# Nanobody against a DUF3293 domain: working through the interface one step at a time

The target is the DUF3293 domain-containing protein from *Motilimonas pumila*, and the binder is a nanobody. Residues are numbered sequentially along each chain as shown, not by an antibody scheme.

Target: MLSKLQQNLWQLYQSTVFEWQSSSPDFDDFAIITAHNPRGNVCCAEENMLLHQQFLQELLLGDLRFAPIVGCAPDNSHRELSLAVACDLPYALELARRWQQNAIYWVAQNQLYLYSVLISMPRA

Starting binder: EVQLVESGGGLVQAGGSLGLSCSASGLTFGTAVDGWYRQAPGKQREFVARILTSGSTYYADTVKGRFTISRDNAKNTVYLQMNSLKPEDTAVYYCSSNVNRFLEYWGQGTLVTVSS

Every structure and every binding outcome below was computed, and nothing was measured in a lab.

## CDR2 and the CDR3 aromatic

Step 1 made three changes to the binder: R50M and Y58K in CDR2, and F102L in CDR3. In this variant, the binder's hold on the target was predicted to be weaker, so the baseline stayed as it was. The old R50 formed a salt bridge with the target's E19 and hydrogen-bonded to the backbone of P74. Y58 rested against P74 and D75, while F102 sat among F18, F30, V107, N110 and L112. The variant's own contacts couldn't be modelled reliably. One likely factor is that methionine has no charge to offer E19, but the three changes can't be separated.

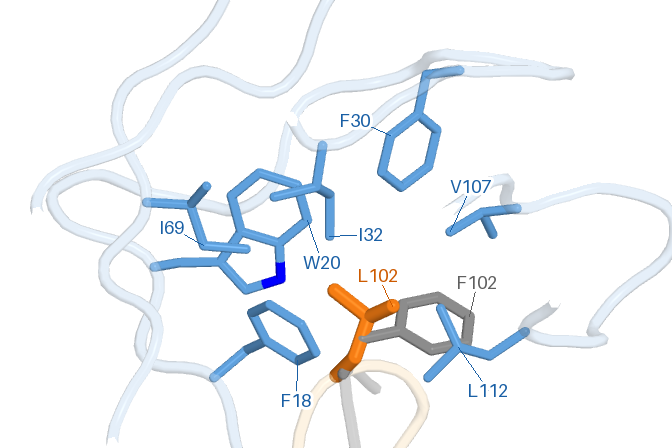
F102L in the binder, with the old side chain in gray, the new one in orange and target residues including F18, F30, V107 and L112 in blue. Here and below, any dashes link polar atoms that lie close in one sampled model; the description keeps to bonds found in a majority of the models.

Step 2 went to three neighbors in CDR3: V99I, N100R and R101G. With these changes, the binder appeared to bind the target much less tightly in the predictions, and the baseline was kept. V99 had no steady contact to lose. N100's side chain hydrogen-bonded to the backbone of the target's N110, and R101's did the same with the backbones of Y13, Q14 and T16. The new contacts were too uncertain to read. Since glycine has no side chain, R101G probably gave up those side-chain bonds, though N100R may have hurt as well.

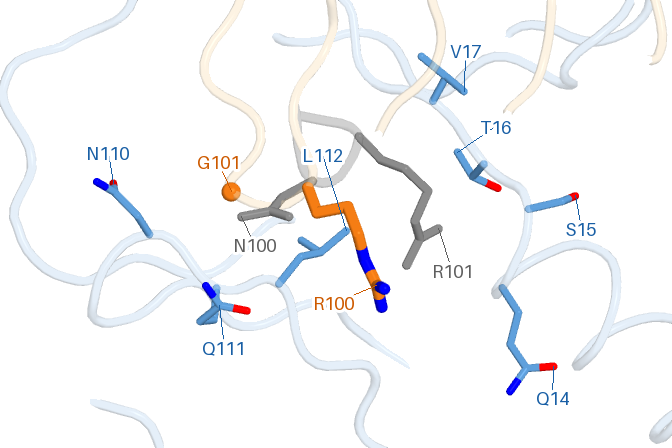
R101G and N100R laid onto the earlier design's pose, near the target's Q14, T16, V17, N110 and L112.

Step 3 combined V33E in CDR1, Y58H in CDR2 and F102Y in CDR3. The variant's predicted affinity probably sank far below the baseline, which carried on unchanged. Binder residue V33 had been in contact with the target's V17, one small greasy side chain against another. Putting a charged glutamate there likely suited V17 poorly. F102Y kept an aromatic ring but added a hydroxyl in a mostly nonpolar spot. With no dependable pose for the variant, the share of each change stays open.

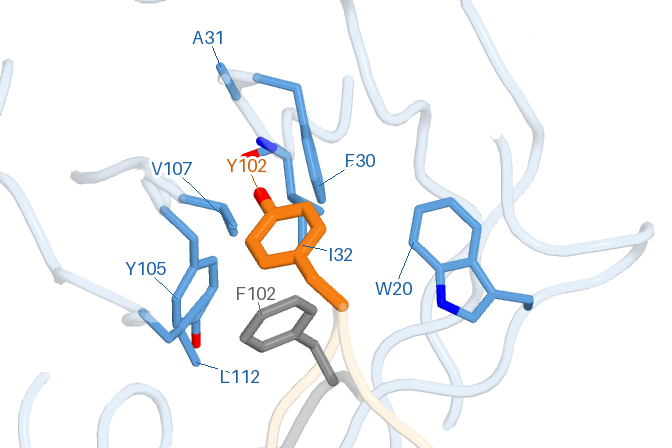
F102Y laid onto the earlier design's pose, with the target's W20, F30, Y105, V107 and L112.

Step 4 paired V33I in CDR1 with F102L and L103R in CDR3. In this variant, the binder's hold was modelled as weaker, and the baseline didn't move. V33I was a mild change, one nonpolar side chain for a slightly larger one. L103 had only a marginal contact with the target's N110, so there was little there to lose. F102 had much more at stake, and leucine keeps the greasy character but not the aromatic ring, which may be part of the problem. The modelling gave no trustworthy contacts to confirm it.

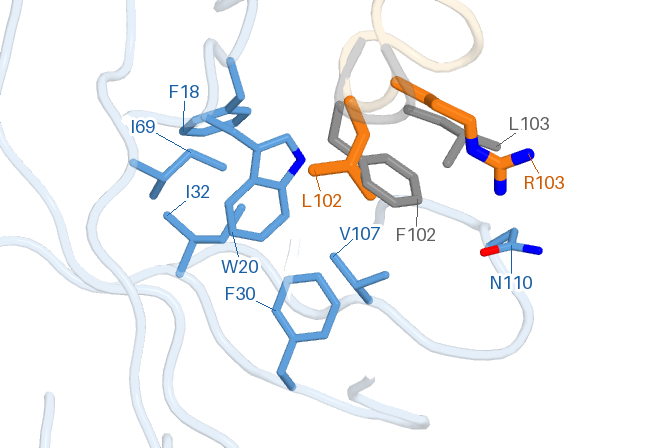
F102L and L103R, with the target's F18, W20, F30, V107 and N110.

Step 5 brought together Y58D in CDR2 with N100Y and F102Y in CDR3. With these changes, the binder was predicted to bind much less tightly, and all three were dropped. Y58 had been lying against the target's P74 and D75. An aspartate there puts a negative charge near D75, also negative, so repulsion is a reasonable suspicion. N100Y also replaced the small side chain that bonded to N110's backbone with a bulky one. The new interface couldn't be placed with confidence, and the blame can't be divided.

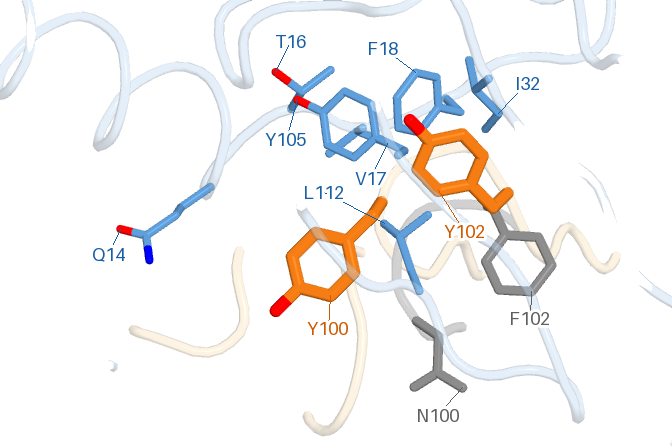
F102Y and N100Y laid onto the earlier design's pose, with the target's Q14, T16, F18, Y105 and L112.

## The arginines and their neighbors

Step 6 consisted of Y58W in CDR2 plus N98M and R101N in CDR3. The variant's affinity probably fell below the baseline by the model's reckoning, so the baseline remained. N98 had touched the target's V17, and its side chain had hydrogen-bonded to the backbone of F18. R101 had reached the backbones of Y13, Q14 and T16 and also touched Q14 and L112. Asparagine is polar but much shorter than arginine, so it probably couldn't cover all of that. Y58W kept a ring at 58, and its own effect is unknown.

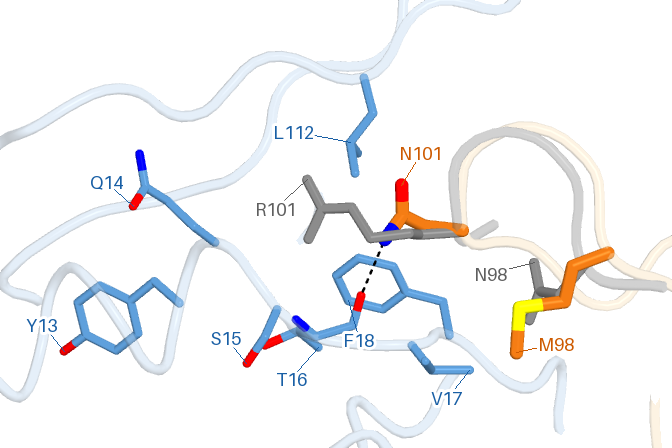
R101N and N98M, with the target's Y13, Q14, T16, V17, F18 and L112.

Step 7 changed R50F and Y58H in CDR2, and N100H in CDR3. In this variant, the computed hold on the target was much weaker, and the baseline stood. R50 had paired its positive charge with the target's E19 while also contacting P74. Phenylalanine could in principle still cover P74, but it can't form a salt bridge, and that is the plainest candidate for the loss. Histidine at 58 and at 100 may have added to it. No clear set of new contacts came out of the model.

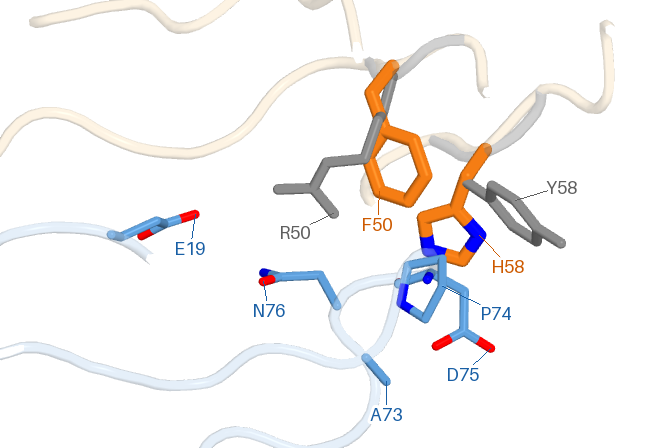
R50F and Y58H laid onto the earlier design's pose, with the target's E19, P74, D75 and N76.

Step 8 took R50S and Y58H in CDR2 together with R101W in CDR3. With these changes, the binder appeared, in the predictions, to bind far less tightly, and none was carried forward. Both arginines had been busy: R50 with E19 and P74, R101 with the backbones of Y13, Q14 and T16. Serine is short and uncharged, and tryptophan is big but mostly nonpolar. Losing two positively charged side chains at once probably cost a good deal, although the replacement contacts were unclear.

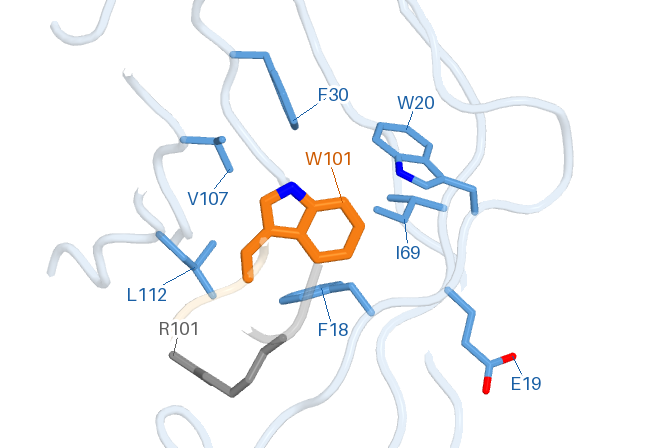
R101W, with the target's F18, E19, W20, F30, V107 and L112.

## Around N110 and W20

Step 9 made one change in CDR2, L52M, and two in CDR3, L103Q and E104D. The variant's predicted affinity probably rose above the baseline, so M52, Q103 and D104 were all carried forward. M52 still rested on the target's P74, as L52 had. Q103 now hydrogen-bonded to N110, where leucine had made only a slight contact. D104 kept the side-chain bond to W20's backbone but lost its packing against E19 and W20. Elsewhere, R101 gained contact with V17, and F102 swapped F18 for Q111. A polar side chain beside polar N110 is a sensible explanation, but the three changes came as a set.

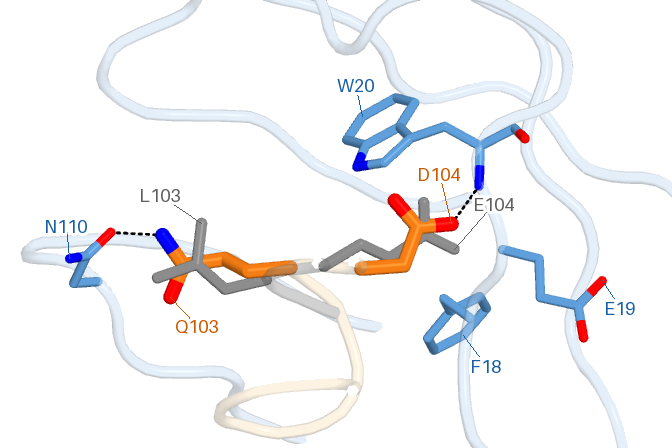
E104D and L103Q, with the target's F18, E19, W20 and N110.

Step 10, starting from that new baseline, put N98D, N100F and R101F into CDR3. In this variant, the binder's hold was predicted to be much weaker, and the baseline was retained. All three positions had used their side chains to hydrogen-bond to the target's backbone: N98 to F18, N100 to N110, and R101 to Q14 and T16. Phenylalanine's side chain can't make such bonds, so two of the three positions likely lost theirs. N98D also introduced a negative charge. The variant's pose was too uncertain to go further.

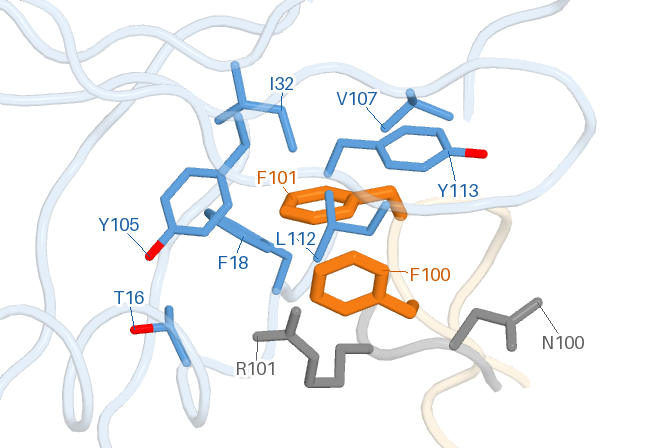
R101F and N100F laid onto the earlier design's pose, with the target's T16, F18, Y105, V107 and L112.

Step 11 changed R50V in CDR2, and F102S and Q103M in CDR3. With these changes, the binder was expected to bind much less tightly, and the baseline stayed put. F102's ring had been sitting with the target's F30, V107, N110, Q111 and L112, while its backbone bonded to W20. Serine is small and polar, so it probably left that largely nonpolar patch poorly filled. R50V also removed the charge facing E19, and Q103M the polar group bonded to N110. Any of these could have mattered.

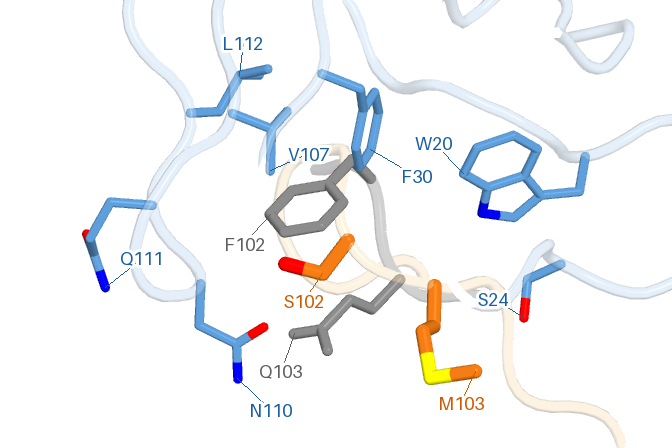
F102S and Q103M laid onto the earlier design's pose, with the target's W20, F30, V107, N110 and L112.

Step 12 brought M52G in CDR2, with R101L and D104Y in CDR3. The variant's affinity probably dropped far below the baseline, according to the prediction, and the changes were discarded. M52 had covered the target's P74, and glycine has no side chain to do that. R101 had bonded to the backbones of Q14 and T16, and D104 to that of W20. Leucine can't replace the arginine's bonds, which is perhaps the simplest reason for the loss, but nothing here isolates it.

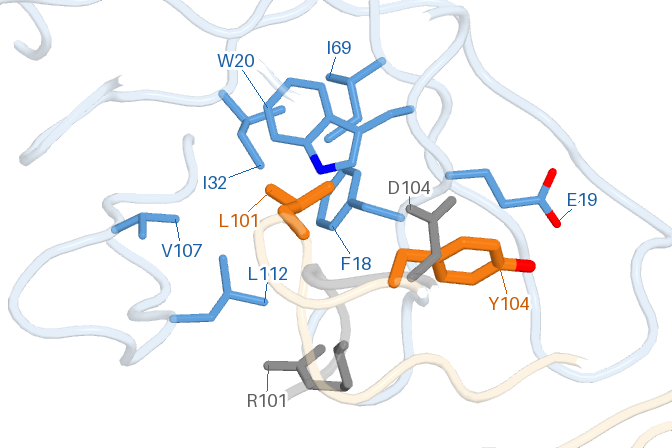
R101L and D104Y laid onto the earlier design's pose, with the target's F18, E19, W20, V107 and L112.

## E19, P74 and the edge of CDR3

Step 13 altered R50Q and M52I in CDR2, and N98M in CDR3. In this variant, the modelled hold on the target was much weaker, leaving the baseline in place. R50 was by now hydrogen-bonded to the backbones of A73 and P74 as well as salt-bridged to E19. Glutamine is polar and can still hydrogen-bond, but it is neutral, so the salt bridge was presumably lost. M52I and N98M came along too, and the model gave no firm picture of what replaced the old contacts.

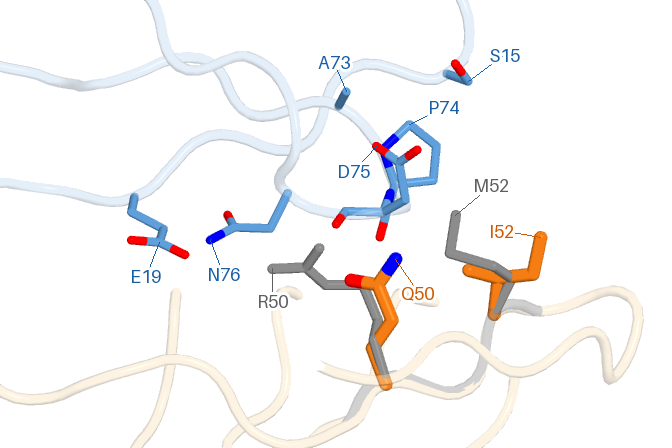
R50Q and M52I laid onto the earlier design's pose, with the target's E19, A73, P74, D75 and N76.

Step 14 used R50N in CDR2 and N98Y and Q103T in CDR3. With these changes, the binder appeared to bind the target far less tightly by prediction, and the baseline was kept. N98 had fitted against V17 while bonding to F18's backbone, and tyrosine is much bulkier, so it may not have fitted in the same space. R50N gave up the charge opposite E19, and Q103T shortened the side chain that had reached N110. Which change did most of the damage can't be told.

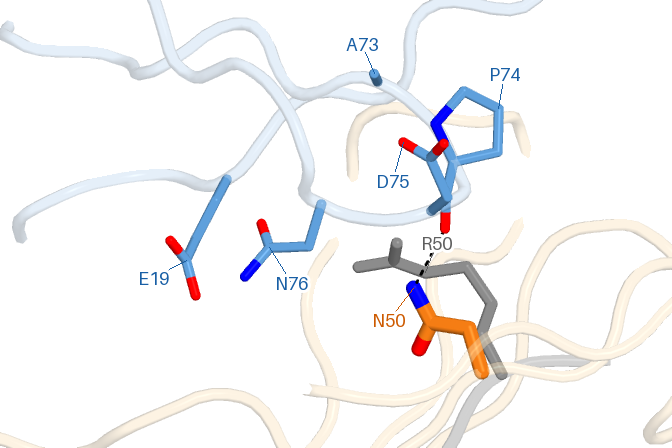
R50N, with the target's E19, A73, P74, D75 and N76.

Step 15 put N100R, R101G and D104T into CDR3. The variant's predicted affinity probably sank well below the baseline, which was left alone. N100R and R101G had already appeared together in step 2, with the same large predicted loss, this time without V99I. The likeliest reason is again that glycine has no side chain to bond to the backbones of Q14 and T16. That still doesn't separate it from N100R, and D104T also swapped out the acid that had bonded to W20's backbone.

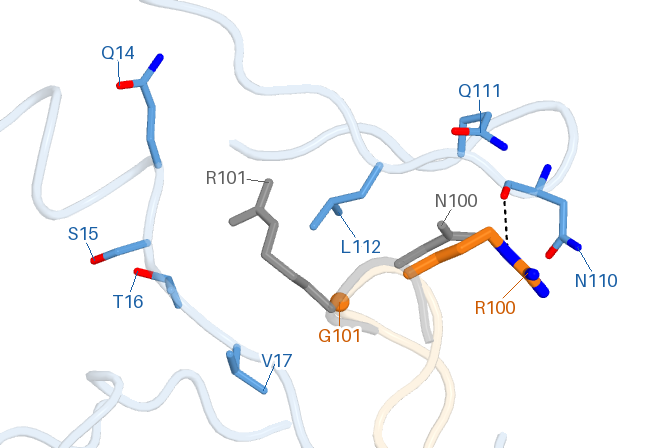
R101G and N100R, with the target's Q14, T16, V17, N110 and L112.

Step 16 changed G30S in CDR1, and S56T and Y58F in CDR2. In this variant, the binder's hold on the target was predicted to be much stronger, and all three changes joined the baseline. F58 kept the same contacts with P74 and D75 that Y58 had, which suggests the ring matters there more than tyrosine's hydroxyl. Positions 30 and 56 had no steady target contact before or after. The only gain elsewhere was D104 touching E19, an unpromising meeting of two acids. The contacts don't account for so large an improvement.

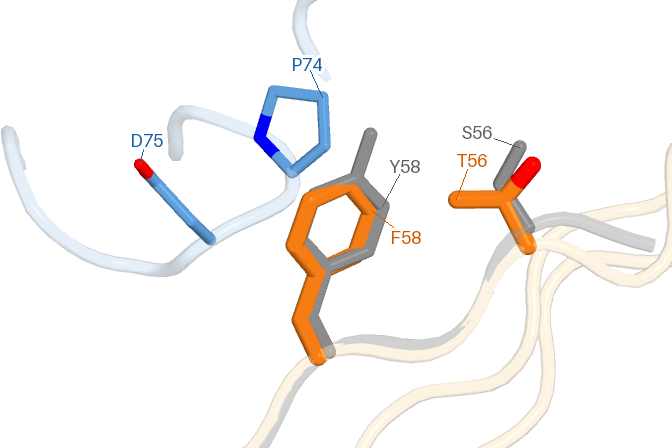
Y58F and S56T, with the target's P74 and D75.

Step 17 took R50V in CDR2, with N100L and D104K in CDR3. With these changes, the binder was predicted to bind much less tightly, and the baseline was not replaced. R50V removed the positive charge facing E19. N100L put a nonpolar side chain where asparagine had bonded to N110's backbone, and D104K reversed the charge beside W20 and E19. Losing the R50 salt bridge is a fair guess at part of the cost, but no reliable pose was available to settle it.

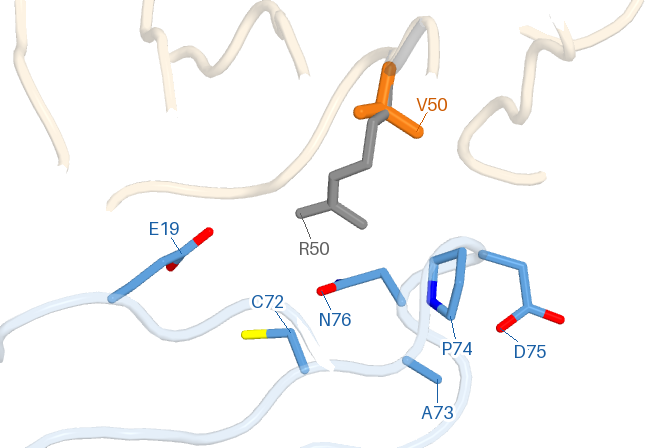
R50V laid onto the earlier design's pose, with the target's E19, A73, P74, D75 and N76.

## The whole interface

The overall best was the design from step 16, which carries L52M, L103Q, E104D, G30S, S56T and Y58F. It was predicted to bind far better than the starting binder, with moderate confidence in its modelled interface.

Final binder: EVQLVESGGGLVQAGGSLGLSCSASGLTFSTAVDGWYRQAPGKQREFVARIMTSGTTFYADTVKGRFTISRDNAKNTVYLQMNSLKPEDTAVYYCSSNVNRFQDYWGQGTLVTVSS

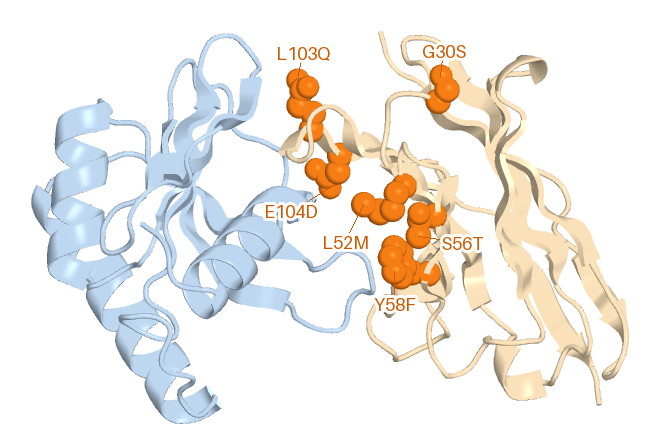
The whole final complex, with the target in pale blue, the binder in pale orange and the side chains that differ from the start as orange spheres.

## What this target wants from a binder

The predictions favor an arginine at binder position 50, facing the target's E19 and the A73–P74 loop. M, F, S, V, Q and N all appeared there only in losing sets. Next to it, position 58 favors a plain aromatic ring against P74 and D75. Phenylalanine came in with the largest predicted gain, while K, H, D and W all came in with losses. Position 52 seems to want a flexible nonpolar side chain over P74: methionine was in a winning set, glycine and isoleucine in losing ones.

In CDR3, the predictions favor keeping R101, whose long polar side chain reaches the backbones of Q14 and T16, and keeping N98 and N100, which bond to the backbones of F18 and N110. F102 is best left as phenylalanine among F30, V107 and L112, since L, Y and S all traveled with losses. Position 103 favors glutamine beside N110 over R, M or T, and position 104 favors a short acid near W20's backbone over Y, T or K. In CDR1, V33 looks best left alone against V17.

What to avoid, then, is removing the charge at 50, shortening or greasing R101, and placing an acid at 58 or 33. All of this keeps one doubt: every change was made in a group of three, so these are patterns across sets, not proven effects of single residues.